Biochemist: Which surface does the nanobody cover on this target, a DUF2624 domain-containing protein from Lentibacillus?

The target sequence is: MNDILKTIMMGKLKSLSEKELMGYARQYGFNLTQQEAQDMIAYIKQNQVDPFSEQGRTILFNDLASITDRQTAQKAERLFREIIKTYGIDHMF

The starting nanobody is: QVQLVESGGALVQPGGSLRLSCAASGFSVSTAYARWYRQAPGKEREWVAGMLPIRGATSYEDSVKGRFTISRDDARNTVYLQMNSLKPEDTAVYYCNVKLRRDYWGQGTQVTVSS

Structural biologist: A mostly helical surface, formed by target residues from Gln35 to Asn47 and from Ile59 to Thr68. The binder's CDR1 meets target Asp39 through Tyr33 and Arg35, CDR2 spans both stretches, and Lys99 in CDR3 reaches target Thr68. Numbering is sequential along each chain, not by an antibody scheme. All structures and binding effects here are computed, and would need confirming by experiment.

Biochemist: What does alanine in place of binder Ser59, in CDR2, do?

Structural biologist: It is predicted to improve binding. Serine rests against target Ala42, while alanine touches both Ala42 and Tyr43, suggesting that this patch suits a nonpolar side chain. This candidate becomes the working design, on which further mutations are made.

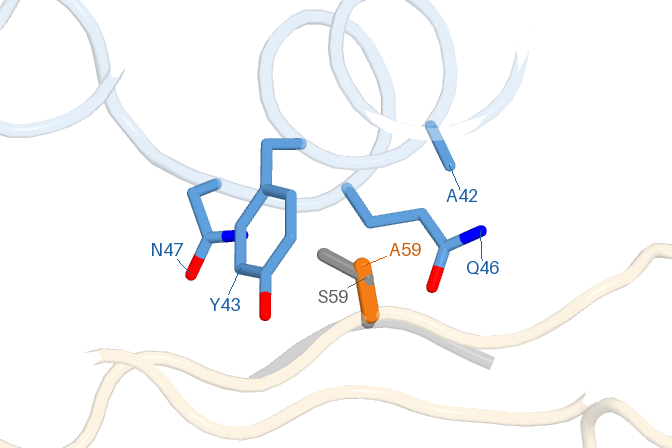
Alanine (orange) in place of binder Ser59 (gray), with target Ala42, Tyr43, Gln46 and Asn47 in blue. Each close-up shows one of several predicted models, with close polar atoms joined by dashes; the text counts only contacts that most of the models share.

Biochemist: And leucine in place of Gly50 with proline in place of Thr58, both in CDR2?

Structural biologist: Predicted binding is much weaker, and the binder cannot be placed reliably. Gly50 has no lasting target contact, while the Thr58 backbone hydrogen-bonds to target Asn47. Leucine might crowd the interface or proline might disturb that backbone, but the effects cannot be separated.

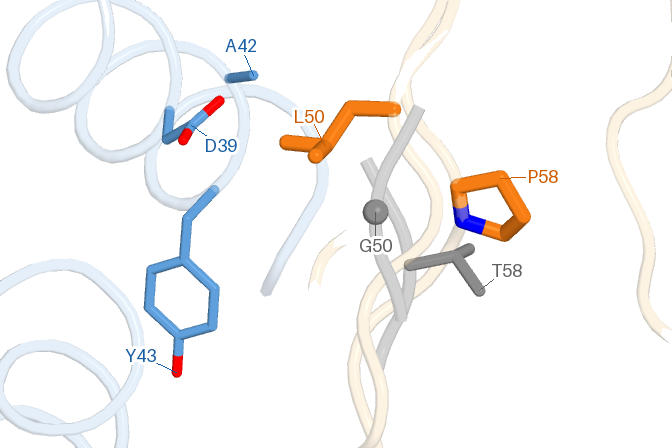
Leucine and proline in place of binder Gly50 and Thr58, with target Asp39, Ala42 and Tyr43.

Biochemist: What about valine in place of Ala57 in CDR2, with arginine in place of Lys99 in CDR3?

Structural biologist: Together they are predicted to impair binding. Valine keeps alanine's contact with target Tyr43 and adds Asn47. Arginine retains the hydrogen bond to the target's Thr68 backbone and gains a salt bridge to Glu36, but loses lysine's packing against Ile67 and Thr68. Binder Leu52 also leaves target Ile67, so lost packing may outweigh the new charge pair.

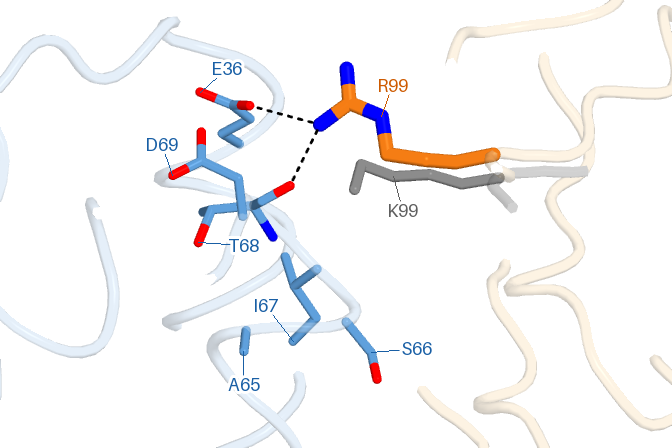
Arginine in place of binder Lys99, with target Glu36, Ile67 and Thr68.

Biochemist: How does glycine in place of binder Leu52 fare?

Structural biologist: Predicted binding is far weaker, with no dependable model of the complex. This CDR2 leucine lies against target Tyr43, Asp63 and Ile67, linking both helical stretches. Glycine has no side chain, so it probably leaves a hole in the middle of the interface.

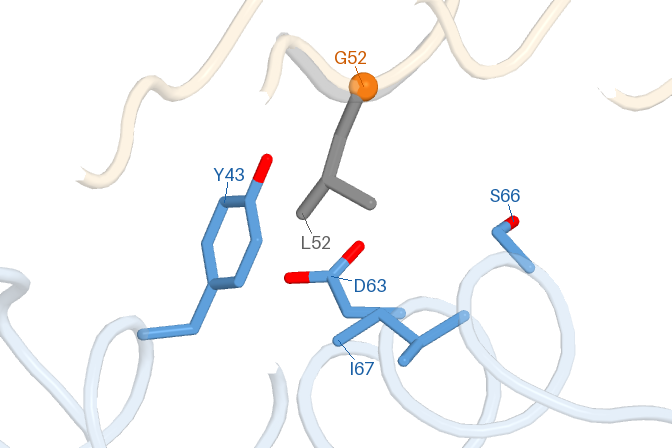
Glycine in place of binder Leu52, laid onto the earlier design's pose, with target Tyr43, Asp63, Ser66 and Ile67.

Biochemist: Suppose the binder has serine in place of Tyr33 and valine in place of Ala57?

Structural biologist: That is predicted to impair binding greatly, and the bound arrangement becomes uncertain. Tyr33 hydrogen-bonds to target Asp39 and leans on Ser66 and Ile67, while Ala57 touches target Tyr43. Serine seems too short to do both of tyrosine's jobs, though valine may share the blame.

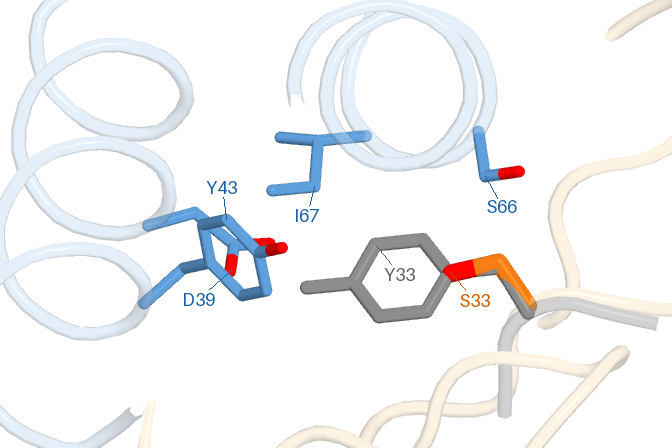
Serine in place of binder Tyr33, with target Asp39, Tyr43, Ser66 and Ile67.

Biochemist: What happens with phenylalanine in place of Arg55, in CDR2?

Structural biologist: Predicted binding is weaker. Arginine forms a salt bridge with target Asp63, whereas phenylalanine finds no consistent partner. The likely cost is depriving that carboxylate of a polar neighbor with nothing in return.

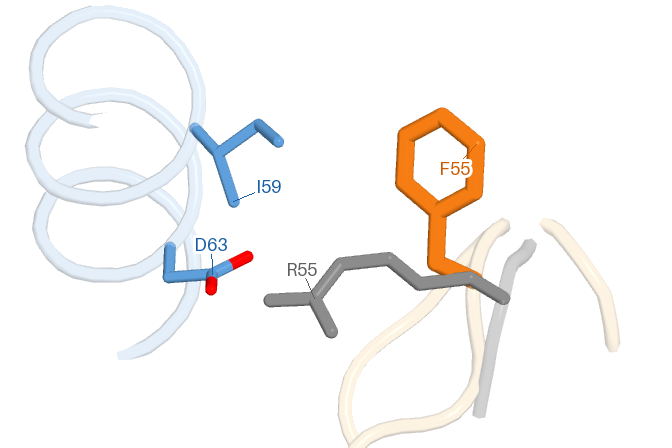
Phenylalanine in place of binder Arg55, with target Ile59 and Asp63.

Biochemist: And tyrosine in place of Pro53, in the same loop?

Structural biologist: It is predicted to impair binding severely. Proline sits against target Ser66, but tyrosine makes no stable contact. Binder Arg55 gains contact with target Ile59, while binder Leu52 loses target Ile67. Proline restricts the backbone, so it may hold the loop in a shape that fits.

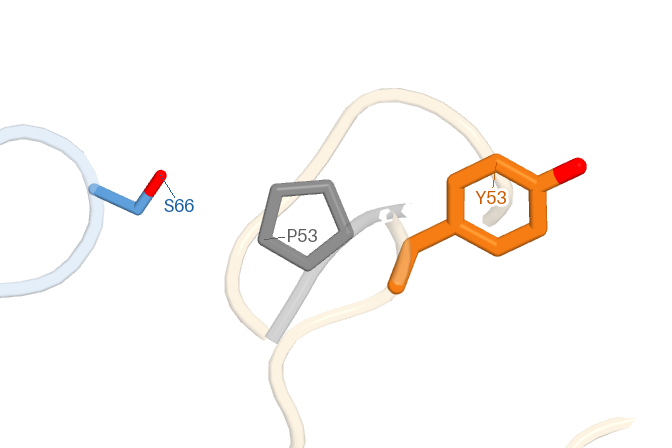
Tyrosine in place of binder Pro53, with target Ser66.

Biochemist: How about a candidate with serine in place of Ala59 and arginine in place of Lys99?

Structural biologist: Its predicted binding is weaker. Serine gives up target Tyr43 and hydrogen-bonds to Asn47. Arginine trades lysine's packing for a salt bridge to target Glu36 and an added hydrogen bond to the Ile67 backbone, and binder Leu52 again loses target Ile67. Since serine undoes an earlier gain, arginine's own effect is unclear.

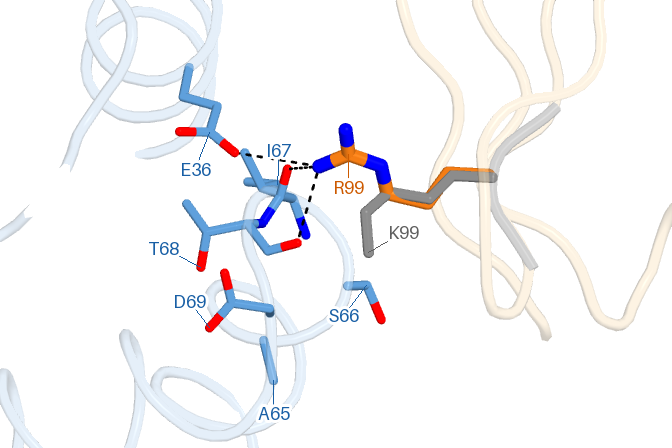
Arginine in place of binder Lys99, with target Glu36 and Ala65 through Asp69.

Biochemist: What of arginine in place of Gly50 and tryptophan in place of Leu52, in CDR2?

Structural biologist: Predicted binding is much weaker. Unlike glycine, arginine reaches the target, with a hydrogen bond to Gln38 and a salt bridge to Asp39, and tryptophan keeps leucine's partners. However, binder Trp47, Lys65 and Lys99 lose their packing against target Gln38, Gln46 and Thr68, respectively. The added bulk may shift how the binder sits.

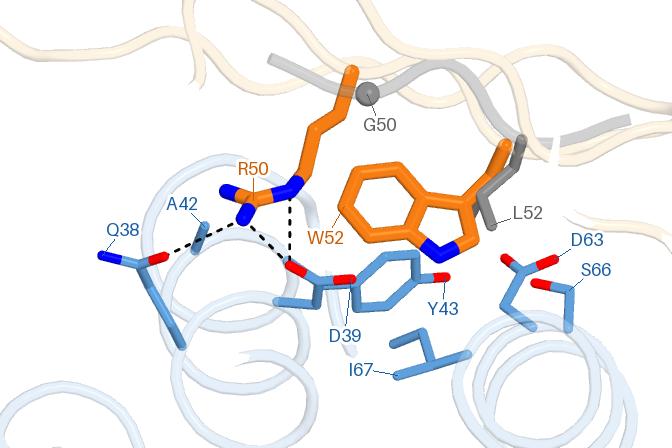
Arginine and tryptophan in place of binder Gly50 and Leu52, with target Gln38, Asp39, Tyr43, Asp63 and Ile67.

Biochemist: What does valine in place of binder Ala57 do alone?

Structural biologist: It is predicted to impair binding. Alanine touches target Tyr43, and valine touches Asn47 as well, so the contacts do not explain the loss. Perhaps a branched side chain fits awkwardly here.

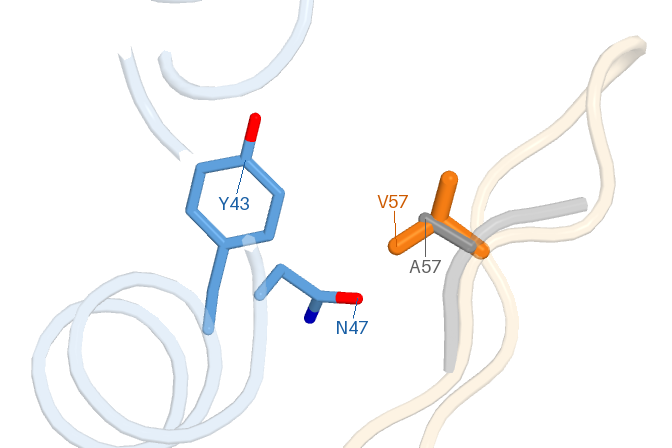
Valine in place of binder Ala57, with target Tyr43 and Asn47.

Biochemist: And phenylalanine in place of Leu52 with threonine in place of Ile54, in CDR2?

Structural biologist: Predicted binding is stronger, and both mutations join Ala59 in the working design. Phenylalanine keeps leucine's contacts with target Tyr43, Asp63 and Ile67. Where isoleucine has no regular partner, threonine touches target Ile59 and hydrogen-bonds to Asn62 and Asp63. Binder Arg55 exchanges its salt bridge for packing against target Ile59, and binder Lys99 trades packing against target Thr68 for a hydrogen bond to the Ile67 backbone. Threonine's bonds plausibly help, but neither mutation is seen alone.

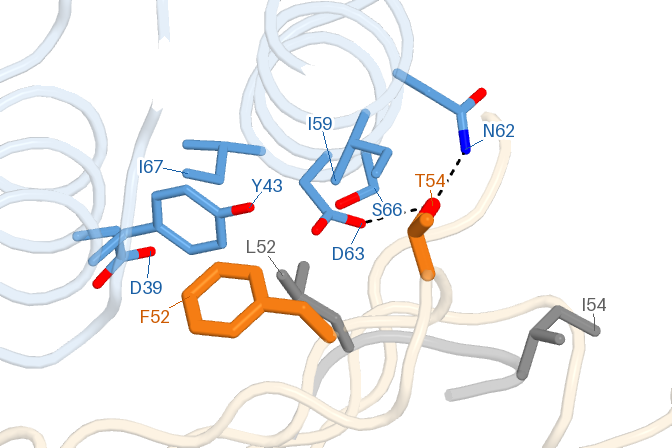
Phenylalanine and threonine in place of binder Leu52 and Ile54, with target Tyr43, Ile59, Asn62, Asp63 and Ile67.

Biochemist: How does isoleucine in place of binder Ala57 compare with that design?

Structural biologist: Predicted binding is far weaker. Like valine, isoleucine adds target Asn47 to the Tyr43 contact, and binder Tyr37 gains a hydrogen bond to target Gln35. Those gains do not account for the result, but both branched replacements suggest limited room at position 57.

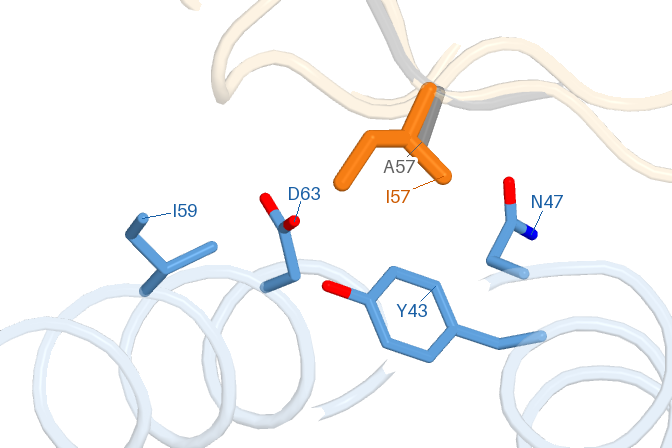
Isoleucine in place of binder Ala57, with target Tyr43, Asn47, Ile59 and Asp63.

Biochemist: What if CDR2 has valine in place of Pro53 and tryptophan in place of Thr54?

Structural biologist: The pair is predicted to impair binding sharply. Valine loses proline's contact with target Ser66 and only grazes Asp63. Tryptophan lies against target Asp63 and keeps the backbone hydrogen bond, but loses threonine's side-chain bonds and its contact with target Ile59. Either altered loop shape or the missing hydroxyl could matter.

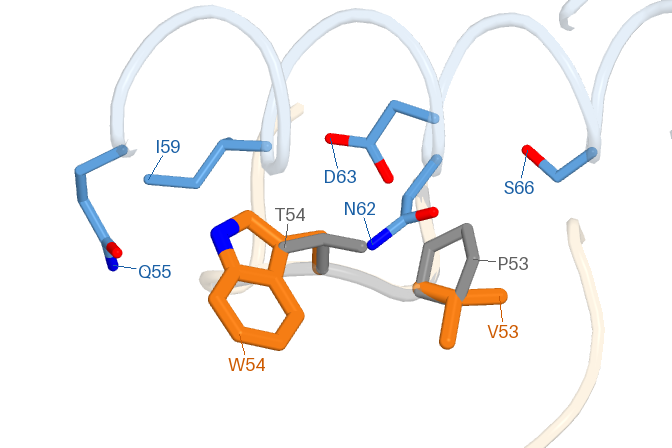
Valine and tryptophan in place of binder Pro53 and Thr54, with target Ile59, Asn62, Asp63 and Ser66.

Biochemist: And glutamine in place of Phe52 with leucine in place of Pro53, in that loop?

Structural biologist: Predicted binding is weaker. Glutamine keeps target Asp63 but loses Tyr43 and Ile67, and leucine leaves target Ser66 without finding another partner. Binder Thr54 also loses its hold on target Ile59 and Asp63. New hydrogen bonds from binder Arg35, Arg45 and Trp47 apparently cannot make up for the loosened CDR2.

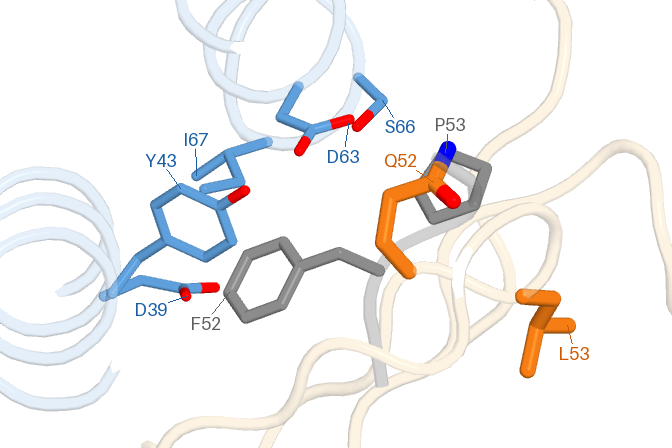
Glutamine and leucine in place of binder Phe52 and Pro53, with target Tyr43, Asp63, Ser66 and Ile67.

Biochemist: What about a candidate with phenylalanine in place of Tyr33 and glutamate in place of Ala59?

Structural biologist: Its predicted binding is much weaker, and no trustworthy complex emerges. Phenylalanine lacks the hydroxyl that bonds to target Asp39, while glutamate puts a charge where alanine touches target Ala42, near that same aspartate. Either could be costly.

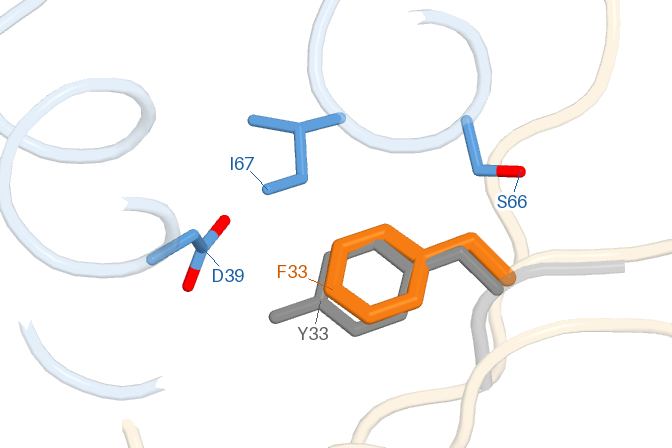
Phenylalanine in place of binder Tyr33, with target Asp39, Ser66 and Ile67.

Biochemist: And one with asparagine in place of Tyr33 and arginine in place of Thr54?

Structural biologist: These mutations are predicted to impair binding greatly, leaving the binder's position unresolved. Asparagine probably cannot span target Asp39, Ser66 and Ile67 as tyrosine does, and arginine may be too long to copy threonine's bonds to target Asn62 and Asp63. Their separate contributions are unknown.

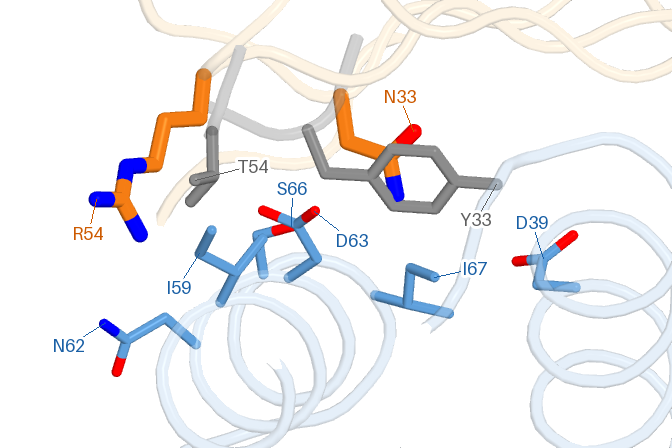
Asparagine and arginine in place of binder Tyr33 and Thr54, with target Asp39, Asn62, Asp63, Ser66 and Ile67.

Biochemist: What happens with serine in place of Arg55 and isoleucine in place of Ala59, in CDR2?

Structural biologist: They are predicted to improve binding, and both enter the working design. Arginine only rests against target Ile59, whereas serine hydrogen-bonds to target Tyr43 and Asp63, also engaging Asp63 through its backbone. The new isoleucine extends alanine's contact with target Ala42 to Asp39, Tyr43 and Gln46. Binder Thr54 and Ala57 gain packing against target Asn62 and Asn47, respectively, while framework Tyr37 and Trp47 lose target Gln35 and Ala42. Hydrogen bonding, fuller packing or both may explain the gain.

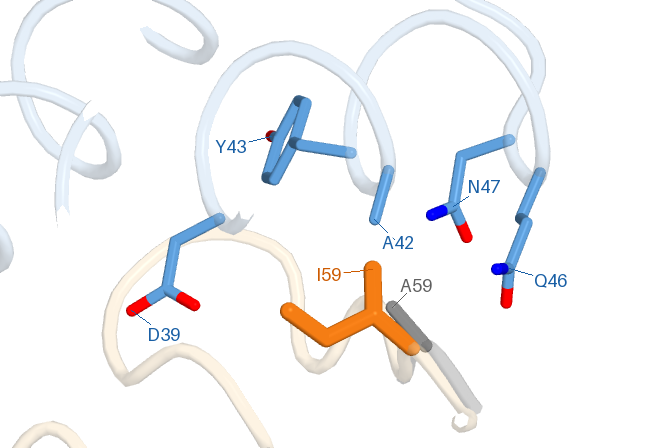
Isoleucine in place of binder Ala59, with target Asp39, Ala42, Tyr43, Gln46 and Asn47.

Biochemist: Which design comes out best overall?

Structural biologist: The one carrying Phe52, Thr54, Ser55 and Ile59. Its predicted binding is much stronger than the starting design's, and its interface is modelled with confidence.

Its sequence is: QVQLVESGGALVQPGGSLRLSCAASGFSVSTAYARWYRQAPGKEREWVAGMFPTSGATIYEDSVKGRFTISRDDARNTVYLQMNSLKPEDTAVYYCNVKLRRDYWGQGTQVTVSS

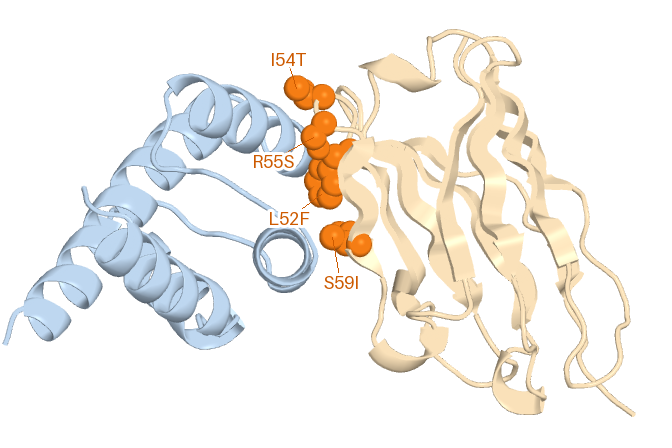
The whole final complex, with the target pale blue, the binder pale orange and side chains that differ from the start as orange spheres.

Biochemist: So what does this target want from a binder?

Structural biologist: The predictions favor a closely fitting CDR2: a sizable hydrophobic residue at 52 against target Tyr43 and Ile67, proline at 53, small hydroxyl side chains at 54 and 55 around target Asp63, alanine at 57, and a nonpolar residue at 59 over target Ala42. Around these, binder Tyr33 and Arg35 hold target Asp39, and binder Lys99 bonds to the target backbone at Ile67 and Thr68.

They disfavor glycine at binder position 52, tyrosine at 53, phenylalanine at 55 and branched side chains at 57. Enlarging binder Gly50 or Thr54 and replacing Tyr33 also look risky, although that evidence, like the case for the hydroxyls, comes from paired mutations. An added salt bridge is not favored in these predictions when existing packing is lost along with it.